The target is a zinc finger protein of the DksA/TraR family from the bacterium Cryobacterium, possibly one domain of it. The family's best-known member, DksA, binds bacterial RNA polymerase and tunes transcription.

Target sequence: MPSNPLTPDELHAFDLLLTEHRTEITDKIQGLADTFAGVQGARSDGSTDGAHDAEASSLRTEWSRMSKFQGEFATELDAIDRALARVADGSYGFCSRGGERIGQERLEYRPASELCIDCARQLESSRRR

The site is mostly helical. One stretch runs from L6 to E24, another from R101 to Y109. Greasy residues (A13, F14, L16, L17, L107) sit among many acids (D9, E10, E20, E24, E105, E108), so a binder meets both oil and negative charge here.

The binder is a nanobody, which usually grips through three loops: CDR1, CDR2 and CDR3. Residues are numbered sequentially along each chain.

Starting binder sequence: QVQLQESGGGLVQAGGSLRVSCAASGRNFPALYAAWFRQAPGKEREFLAAMGLLGTTKYGDSVRGRFTISRDYAKNSVDLQLDGLRPEDTAVYYCAASYYFYGVPDPEAYDYWGQGTQVTVSS

Folding the sequences together gives this model.
Amino acid sequence: MPSNPLTPDELHAFDLLLTEHRTEITDKIQGLADTFAGVQGARSDGSTDGAHDAEASSLRTEWSRMSKFQGEFATELDAIDRALARVADGSYGFCSRGGERIGQERLEYRPASELCIDCARQLESSRRR
Amino acid sequence: QVQLQESGGGLVQAGGSLRVSCAASGRNFPALYAAWFRQAPGKEREFLAAMGLLGTTKYGDSVRGRFTISRDYAKNSVDLQLDGLRPEDTAVYYCAASYYFYGVPDPEAYDYWGQGTQVTVSS
């Protein structure tokens, strides 16, 4: 096996970046949940058949928007968690499919990358079929 | 949760040099993608330089070759060396950081900003 493309200090820096990014994403998800809890509280004070009033319609619109962002953050969180697992098992910086080194610029731009650029392109080609 | 502080600004004659520094409180700076911007009165913030965790650098076209971004591990800071200064470089210089975006020139991509340090270049 070639030596790890990252020094121990660089691995530590990416570990910290991913960990802090995970915290930021988790905080954003909690903020959305708090906003939704406030929306539900206002609605339960009104109680009954409010599905057709303007307030109920506004609440449904806001819920749909929050759910979309929550899905996007959950996807990013999952990618971060997989990257942190690879830091922990010593495989971070290597393509999970072909085992070759992931390019330095690709890691800088997308720290949670699992595939080198070539394998990522091959996967996209397979999906388009 | 992250607080950034710039220092090193001041008054300098045209052709001179300054070094501005950015430090983060509460977290180790190597865990953040750092970038430098500047803003002259009445203008939008302009991307100057960014440094990645692996030492890669990006520069805005207007400052390429004159400004150098570097990391000072002893001070735990990300510095911007400003050489060949011109009166049009007069601006407030801002440090920005992101966990998510490296080297993006759009200020909207950055969640953390310092208060800025004034650089004034006299003719």

Structures and binding effects alike are computed: presumably sensible guesses from a structure prediction model, with nothing measured. The starting binder has no pose the model is sure of, so its contacts can't be read. It serves as the first baseline, and each design is judged against the baseline of the moment.

Problem: The first design makes one change, L53Y, in CDR2. It swaps a greasy leucine for a larger aromatic residue with a hydroxyl. What L53 touches is unknown, as the baseline has no settled pose. Characterise the binding outcome of L53Y.

Solution: Impaired binding, by prediction. Y53 has no reliable placement either, so the contacts can't say why. The baseline stays as it was.

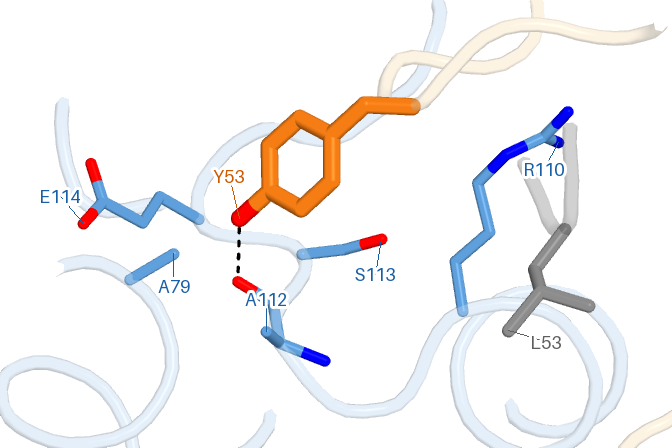
L53Y in close-up, old side chain gray and new one orange, with the old binder laid onto the new pose and target residues A79, R110, A112, S113 and E114 in blue. In every panel, a dashed line is a polar contact in that particular model; some don't hold up in repeat predictions, and the text doesn't count them.

Problem: This design pairs P30F in CDR1 with L54H in CDR2. One change brings in a bulky aromatic ring, the other trades a greasy side chain for a more polar one. Neither old residue has a known contact. Verdict on P30F + L54H?

Solution: Detrimental, the model predicts. Neither F30 nor H54 gains a dependable position, so the loss can't be pinned on either change. The baseline is kept.

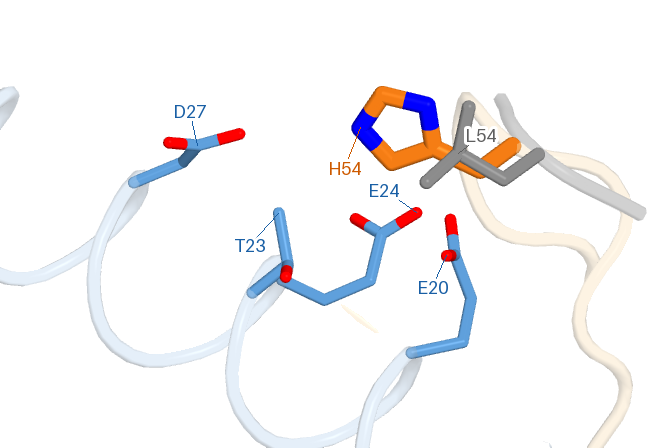
L54H in close-up, with the old binder laid onto the new pose and target residues E20, T23, E24 and D27.

Problem: Three changes come together: G52D and L54I in CDR2, and Y102L in CDR3. They add a negative charge, reshape a greasy side chain and remove an aromatic ring. The old residues' contacts are still unknown. Where does the G52D + L54I + Y102L variant land relative to the running best?

Solution: Below it, in the model's estimate. An extra acid may sit poorly against so acidic a target, but that is only an inference, and the three effects can't be separated. The baseline doesn't move.

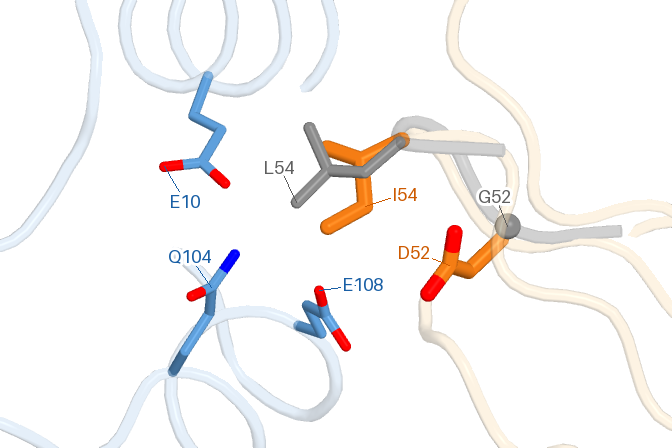
G52D and L54I in close-up, with the old binder laid onto the new pose and target residues E10, Q104 and E108.

Problem: Now a single change in CDR3, Y100D, replaces a large aromatic residue with a small, negatively charged one. The contacts of Y100 can't yet be read. Characterise the binding outcome of Y100D.

Solution: Impaired binding is predicted. D100 has no trustworthy pose, so no contact accounts for the drop, though lost aromatic bulk and added negative charge are both plausible costs. The baseline holds.

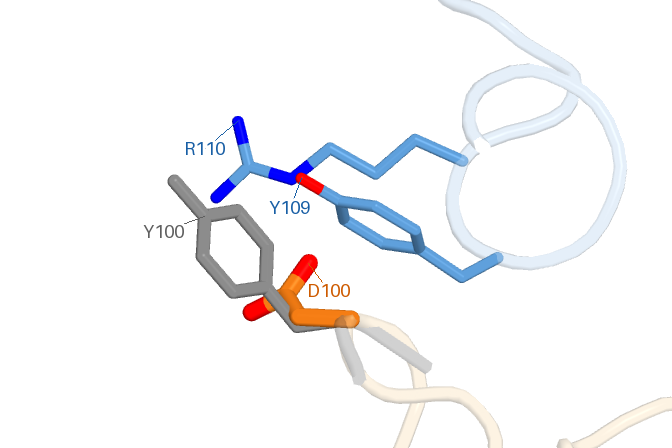
Y100D in close-up, with the old binder laid onto the new pose and target residues Y109 and R110.

Problem: A31G, in CDR1, removes a single methyl group. Nothing is known of what A31 touches. Verdict on A31G?

Solution: Beneficial, and by a large margin, according to the prediction. G31 lightly grazes the target's A13, L16 and L17. Such slight contact hardly explains so big a gain by itself. Perhaps the smaller residue lets the loop come closer to this greasy patch. A31G joins the baseline.

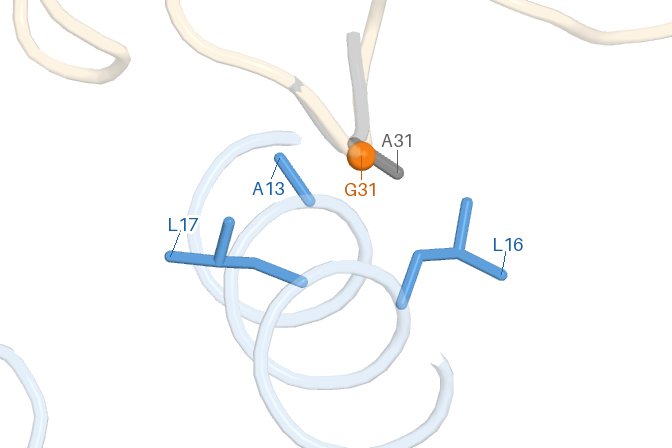
A31G in close-up, with target residues A13, L16 and L17.

Problem: D111E, in CDR3, lengthens an acidic side chain and keeps its charge. In the baseline, D111 makes no lasting contact with the target. Where does the D111E variant land relative to the running best?

Solution: On par, as far as the model can tell. The binder's E111 comes near the target's E24, and two negative charges should repel, yet no clear penalty appears. Swapping acid for acid may simply change little. The baseline keeps D111.

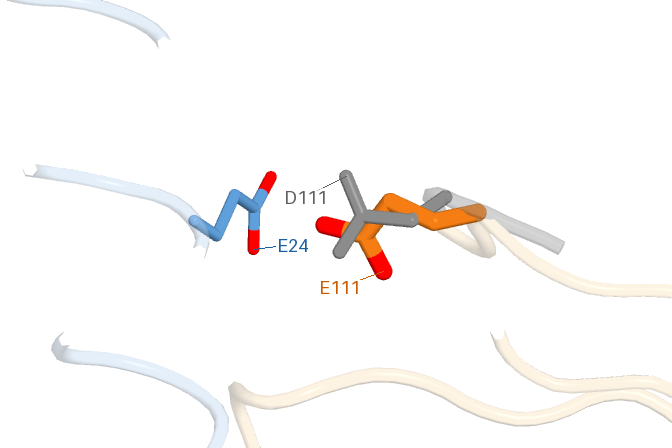
D111E in close-up, with target residue E24.

Problem: This design joins L54H in CDR2 to Y100H in CDR3. L54 is buried against the target's L6, E10, F14, Q104, L107 and E108, and its backbone hydrogen-bonds to Q104 and E108. Y100 packs against H21 and hydrogen-bonds to it. Characterise the binding outcome of L54H + Y100H.

Solution: Severely impaired binding, the model predicts. Neither histidine has a reliable pose, so the old contacts can't be counted on. A likely reason is that histidine is a poorer fit than leucine for a greasy pocket, but Y100H may share the blame. The baseline stands.

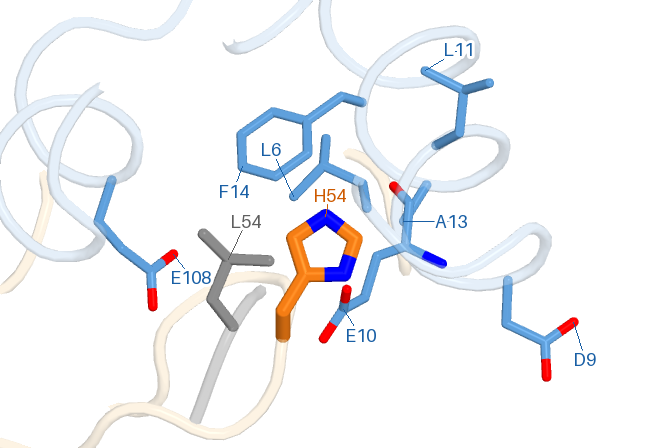
L54H in close-up, with the variant laid onto the earlier design's pose and target residues L6, D9, E10, L11, A13, F14 and E108.

Problem: T57A in CDR2 comes with Y102K in CDR3. Neither T57 nor Y102 has a steady contact with the target. Verdict on T57A + Y102K?

Solution: Beneficial, by prediction, and plainly so. A57 and K102 still make no steady contact. Elsewhere, Y100 gains a hydrogen bond to E24 while Y99 stops packing on that residue. The lysine's positive charge may suit the acidic target from a distance, but the contacts don't prove it or divide the credit. Both changes enter the baseline.

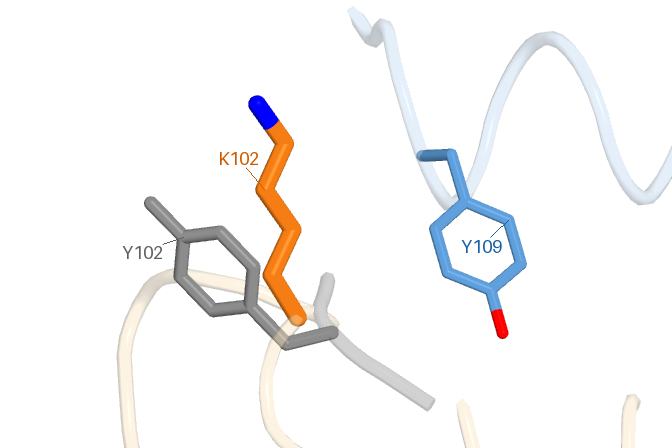
Y102K in close-up, with target residue Y109.

Problem: P30G in CDR1 is combined with Y99F in CDR3. P30 packs against the target's L16. Y99 packs against E20, and its backbone hydrogen-bonds to H21. Where does the P30G + Y99F variant land relative to the running best?

Solution: Far below it, in the prediction. G30 only brushes A13. F99 packs on E20, H21 and E24, but its backbone bond to H21 is gone. Y100 also loses its hydrogen bond to E24 and shifts toward the target's P111, while the binder's D111 nears E24. Losing those polar contacts probably hurts, though which change causes it is unclear. The baseline is unchanged.

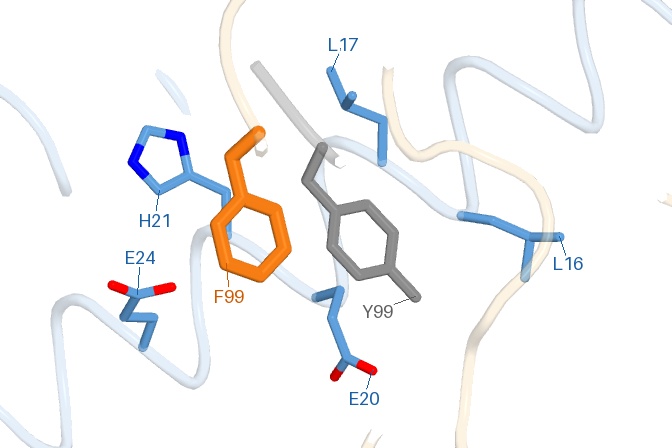
Y99F in close-up, with target residues L16, L17, E20, H21 and E24.

Problem: G31V in CDR1 and L53K in CDR2 are made together. G31 grazes A13, L16 and L17. L53 packs into A13, F14 and L17, and its backbone hydrogen-bonds to E108. Characterise the binding outcome of G31V + L53K.

Solution: Badly impaired binding is expected from the model. Neither new side chain has a dependable pose. A charged lysine is probably costly to bury among greasy residues, and valine is bulkier than glycine, but the pair can't be untangled. The baseline remains.

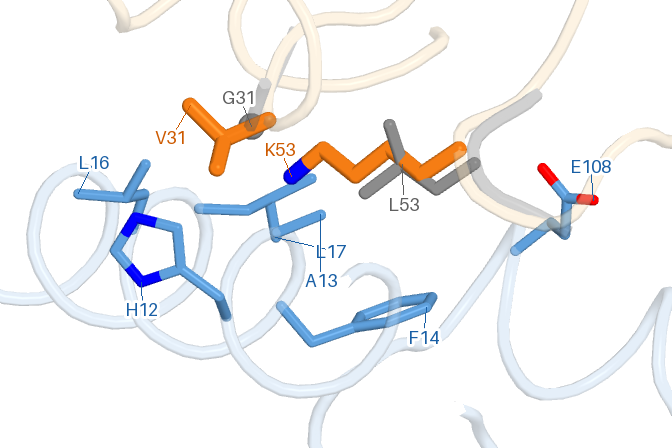
G31V and L53K in close-up, with the variant laid onto the earlier design's pose and target residues H12, A13, F14, L16, L17 and E108.

Problem: Two CDR3 changes, Y99F and F101K, arrive together. Y99 packs on E20, with a backbone hydrogen bond to H21. F101 packs on the target's E108 and Y109. Verdict on Y99F + F101K?

Solution: Detrimental, and heavily so, the model predicts. F99 keeps the backbone bond and packs on L17 and E20. K101 even forms a salt bridge with E108. But T56 loses its backbone bond to E108, and K58 loses its salt bridge with E105. The new charge pair seems not to repay those losses. The baseline is retained.

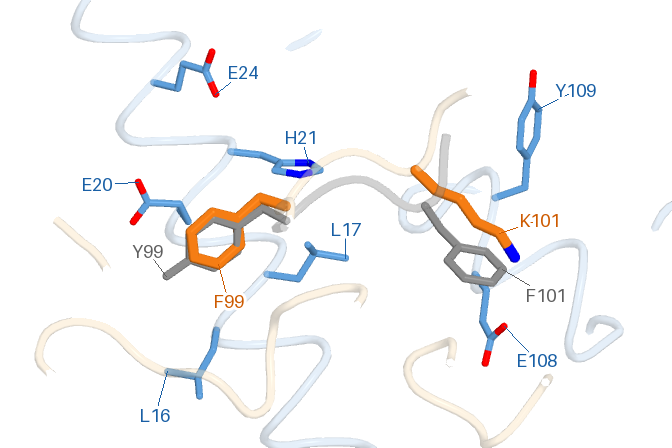
Y99F and F101K in close-up, with target residues L16, L17, E20, H21, E24, E108 and Y109.

Problem: Three CDR2 changes are made at once: G52A, L54S and G55L. G52 grazes the target's E108. L54 fills the pocket of L6, E10, F14, Q104, L107 and E108, with backbone bonds to Q104 and E108. G55 hydrogen-bonds to E108 through its backbone. Where does the G52A + L54S + G55L variant land relative to the running best?

Solution: Far below it, by the model's reckoning. None of the three new residues is confidently placed. Serine is too small and polar to replace leucine's greasy packing, a likely part of the loss, though the other changes may contribute. The baseline carries on.

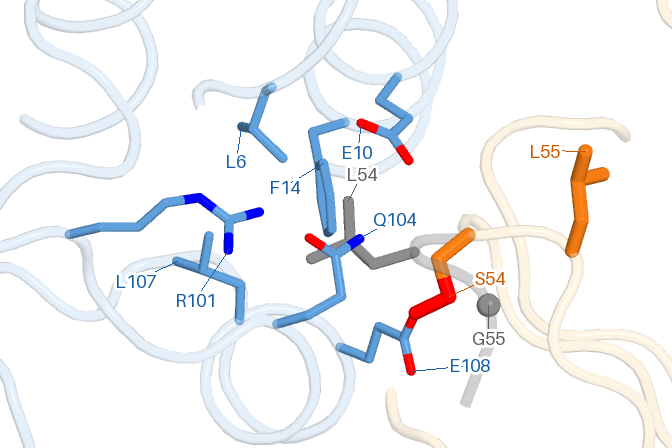
L54S and G55L in close-up, with target residues L6, E10, F14, R101, Q104, L107 and E108.

Problem: F29S and P30G in CDR1 are joined by A109E in CDR3. P30 packs on L16, while F29 and A109 have no steady contact. Characterise the binding outcome of F29S + P30G + A109E.

Solution: Improved binding, plainly, in the prediction. S29 and E109 still touch nothing steadily, and G30 only grazes A13 and L16. The neighbouring N28, however, now packs on L16 and hydrogen-bonds to E20, while G55 loses its backbone bond to E108. N28's new contacts may explain the gain, but no single change can claim it. All three join the baseline.

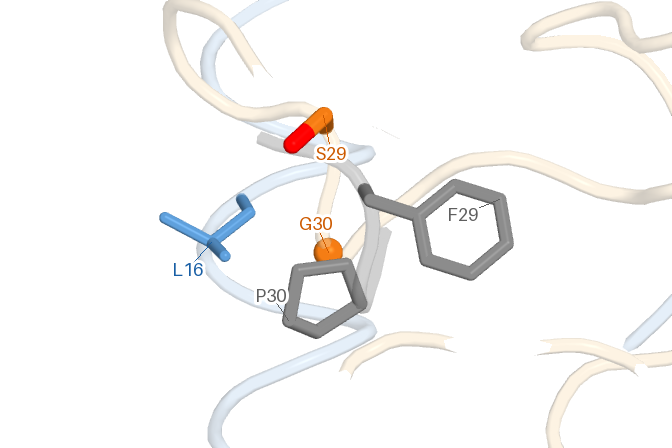
F29S and P30G in close-up, with target residue L16.

Problem: Y99F, D106N and E108D, all in CDR3, are tried together. Y99 packs on E20 and bonds to H21 through its backbone. The binder's D106 and E108 have no steady contact. Verdict on Y99F + D106N + E108D?

Solution: Neutral, as predicted. F99 packs on L17 and E20 and keeps its backbone bond to H21. N106 and D108 remain without steady contact. The binder's R27 gains a salt bridge with E20, yet no clear benefit follows. Phenylalanine keeps the aromatic ring, which may be why little changes. The baseline stays put.

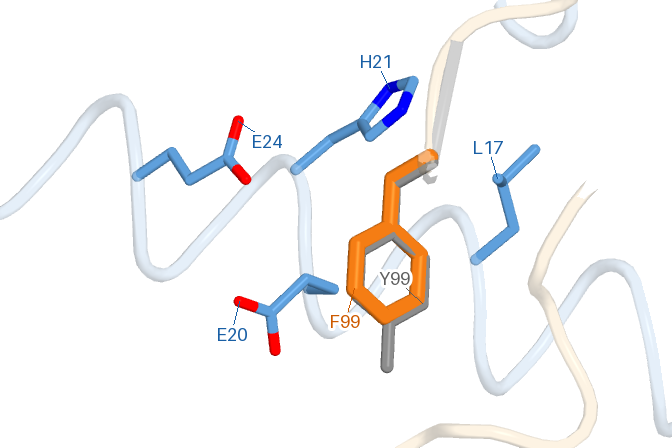
Y99F in close-up, with target residues L17, E20, H21 and E24.

Problem: E108D, in CDR3, is made alone, shortening an acid that has no steady contact with the target. Where does the E108D variant land relative to the running best?

Solution: On par, in the model's view. D108 also lacks a steady contact, and the charge is the same, so a small effect is unsurprising. The baseline keeps E108.

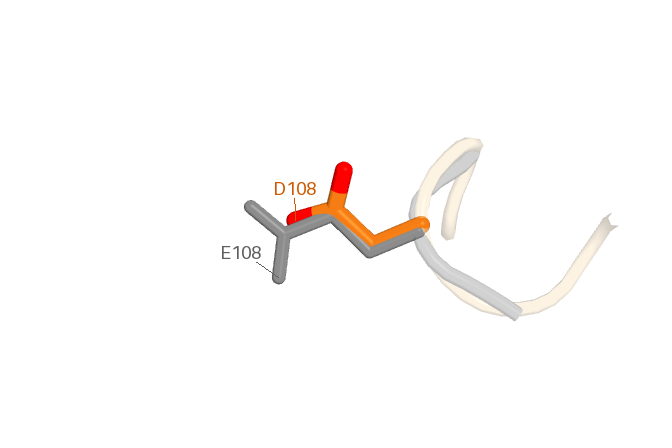
E108D in close-up, with no target residue near enough to be drawn.

The best design overall is therefore the baseline that gained F29S + P30G + A109E, on top of A31G and T57A + Y102K. It is predicted to be far better than the starting binder, with a confident interface.

Final binder sequence: QVQLQESGGGLVQAGGSLRVSCAASGRNSGGLYAAWFRQAPGKEREFLAAMGLLGTAKYGDSVRGRFTISRDYAKNSVDLQLDGLRPEDTAVYYCAASYYFKGVPDPEEYDYWGQGTQVTVSS

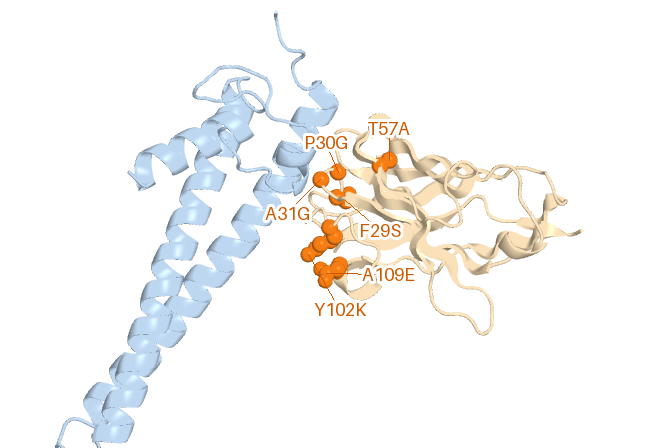
The whole final complex, target pale blue and binder pale orange, with the side chains that differ from the start as orange spheres.

What does this target want from a binder? The predictions favor greasy side chains at the heart of CDR2. L53 packs on A13, F14 and L17, and L54 on the pocket around F14 and L107. Tyrosine at 53 does worse, and every design that replaces L54 loses, though always alongside other changes.

Around that core, polar and positive groups answer the acids. T56 hydrogen-bonds to Q104 and E108, K58 pairs with E105, N28 bonds to E20, and Y33 bonds to the backbone of E108. In the framework, Y73 packs on D9.

CDR3 favors aromatics. Y100 packs on H21 and E24 and bonds to E24; aspartate there is predicted to hurt, and histidine appears only in a losing pair. F101 packs on E108 and Y109, and its lysine swap also loses in company. Position 99 looks more forgiving: phenylalanine features in two large losses but also in a neutral design, so the tyrosine hydroxyl isn't clearly needed.

In CDR1, a small residue at 31 is favored. Glycine at 30 appears in both a losing and a winning design, so its value depends on context.

What to avoid, then, is charge or polarity in the leucine pocket, bulk at 31, and the loss of aromatics at 100 and 101. Acid-for-acid swaps at 108 and 111, away from the main contacts, are predicted to matter little.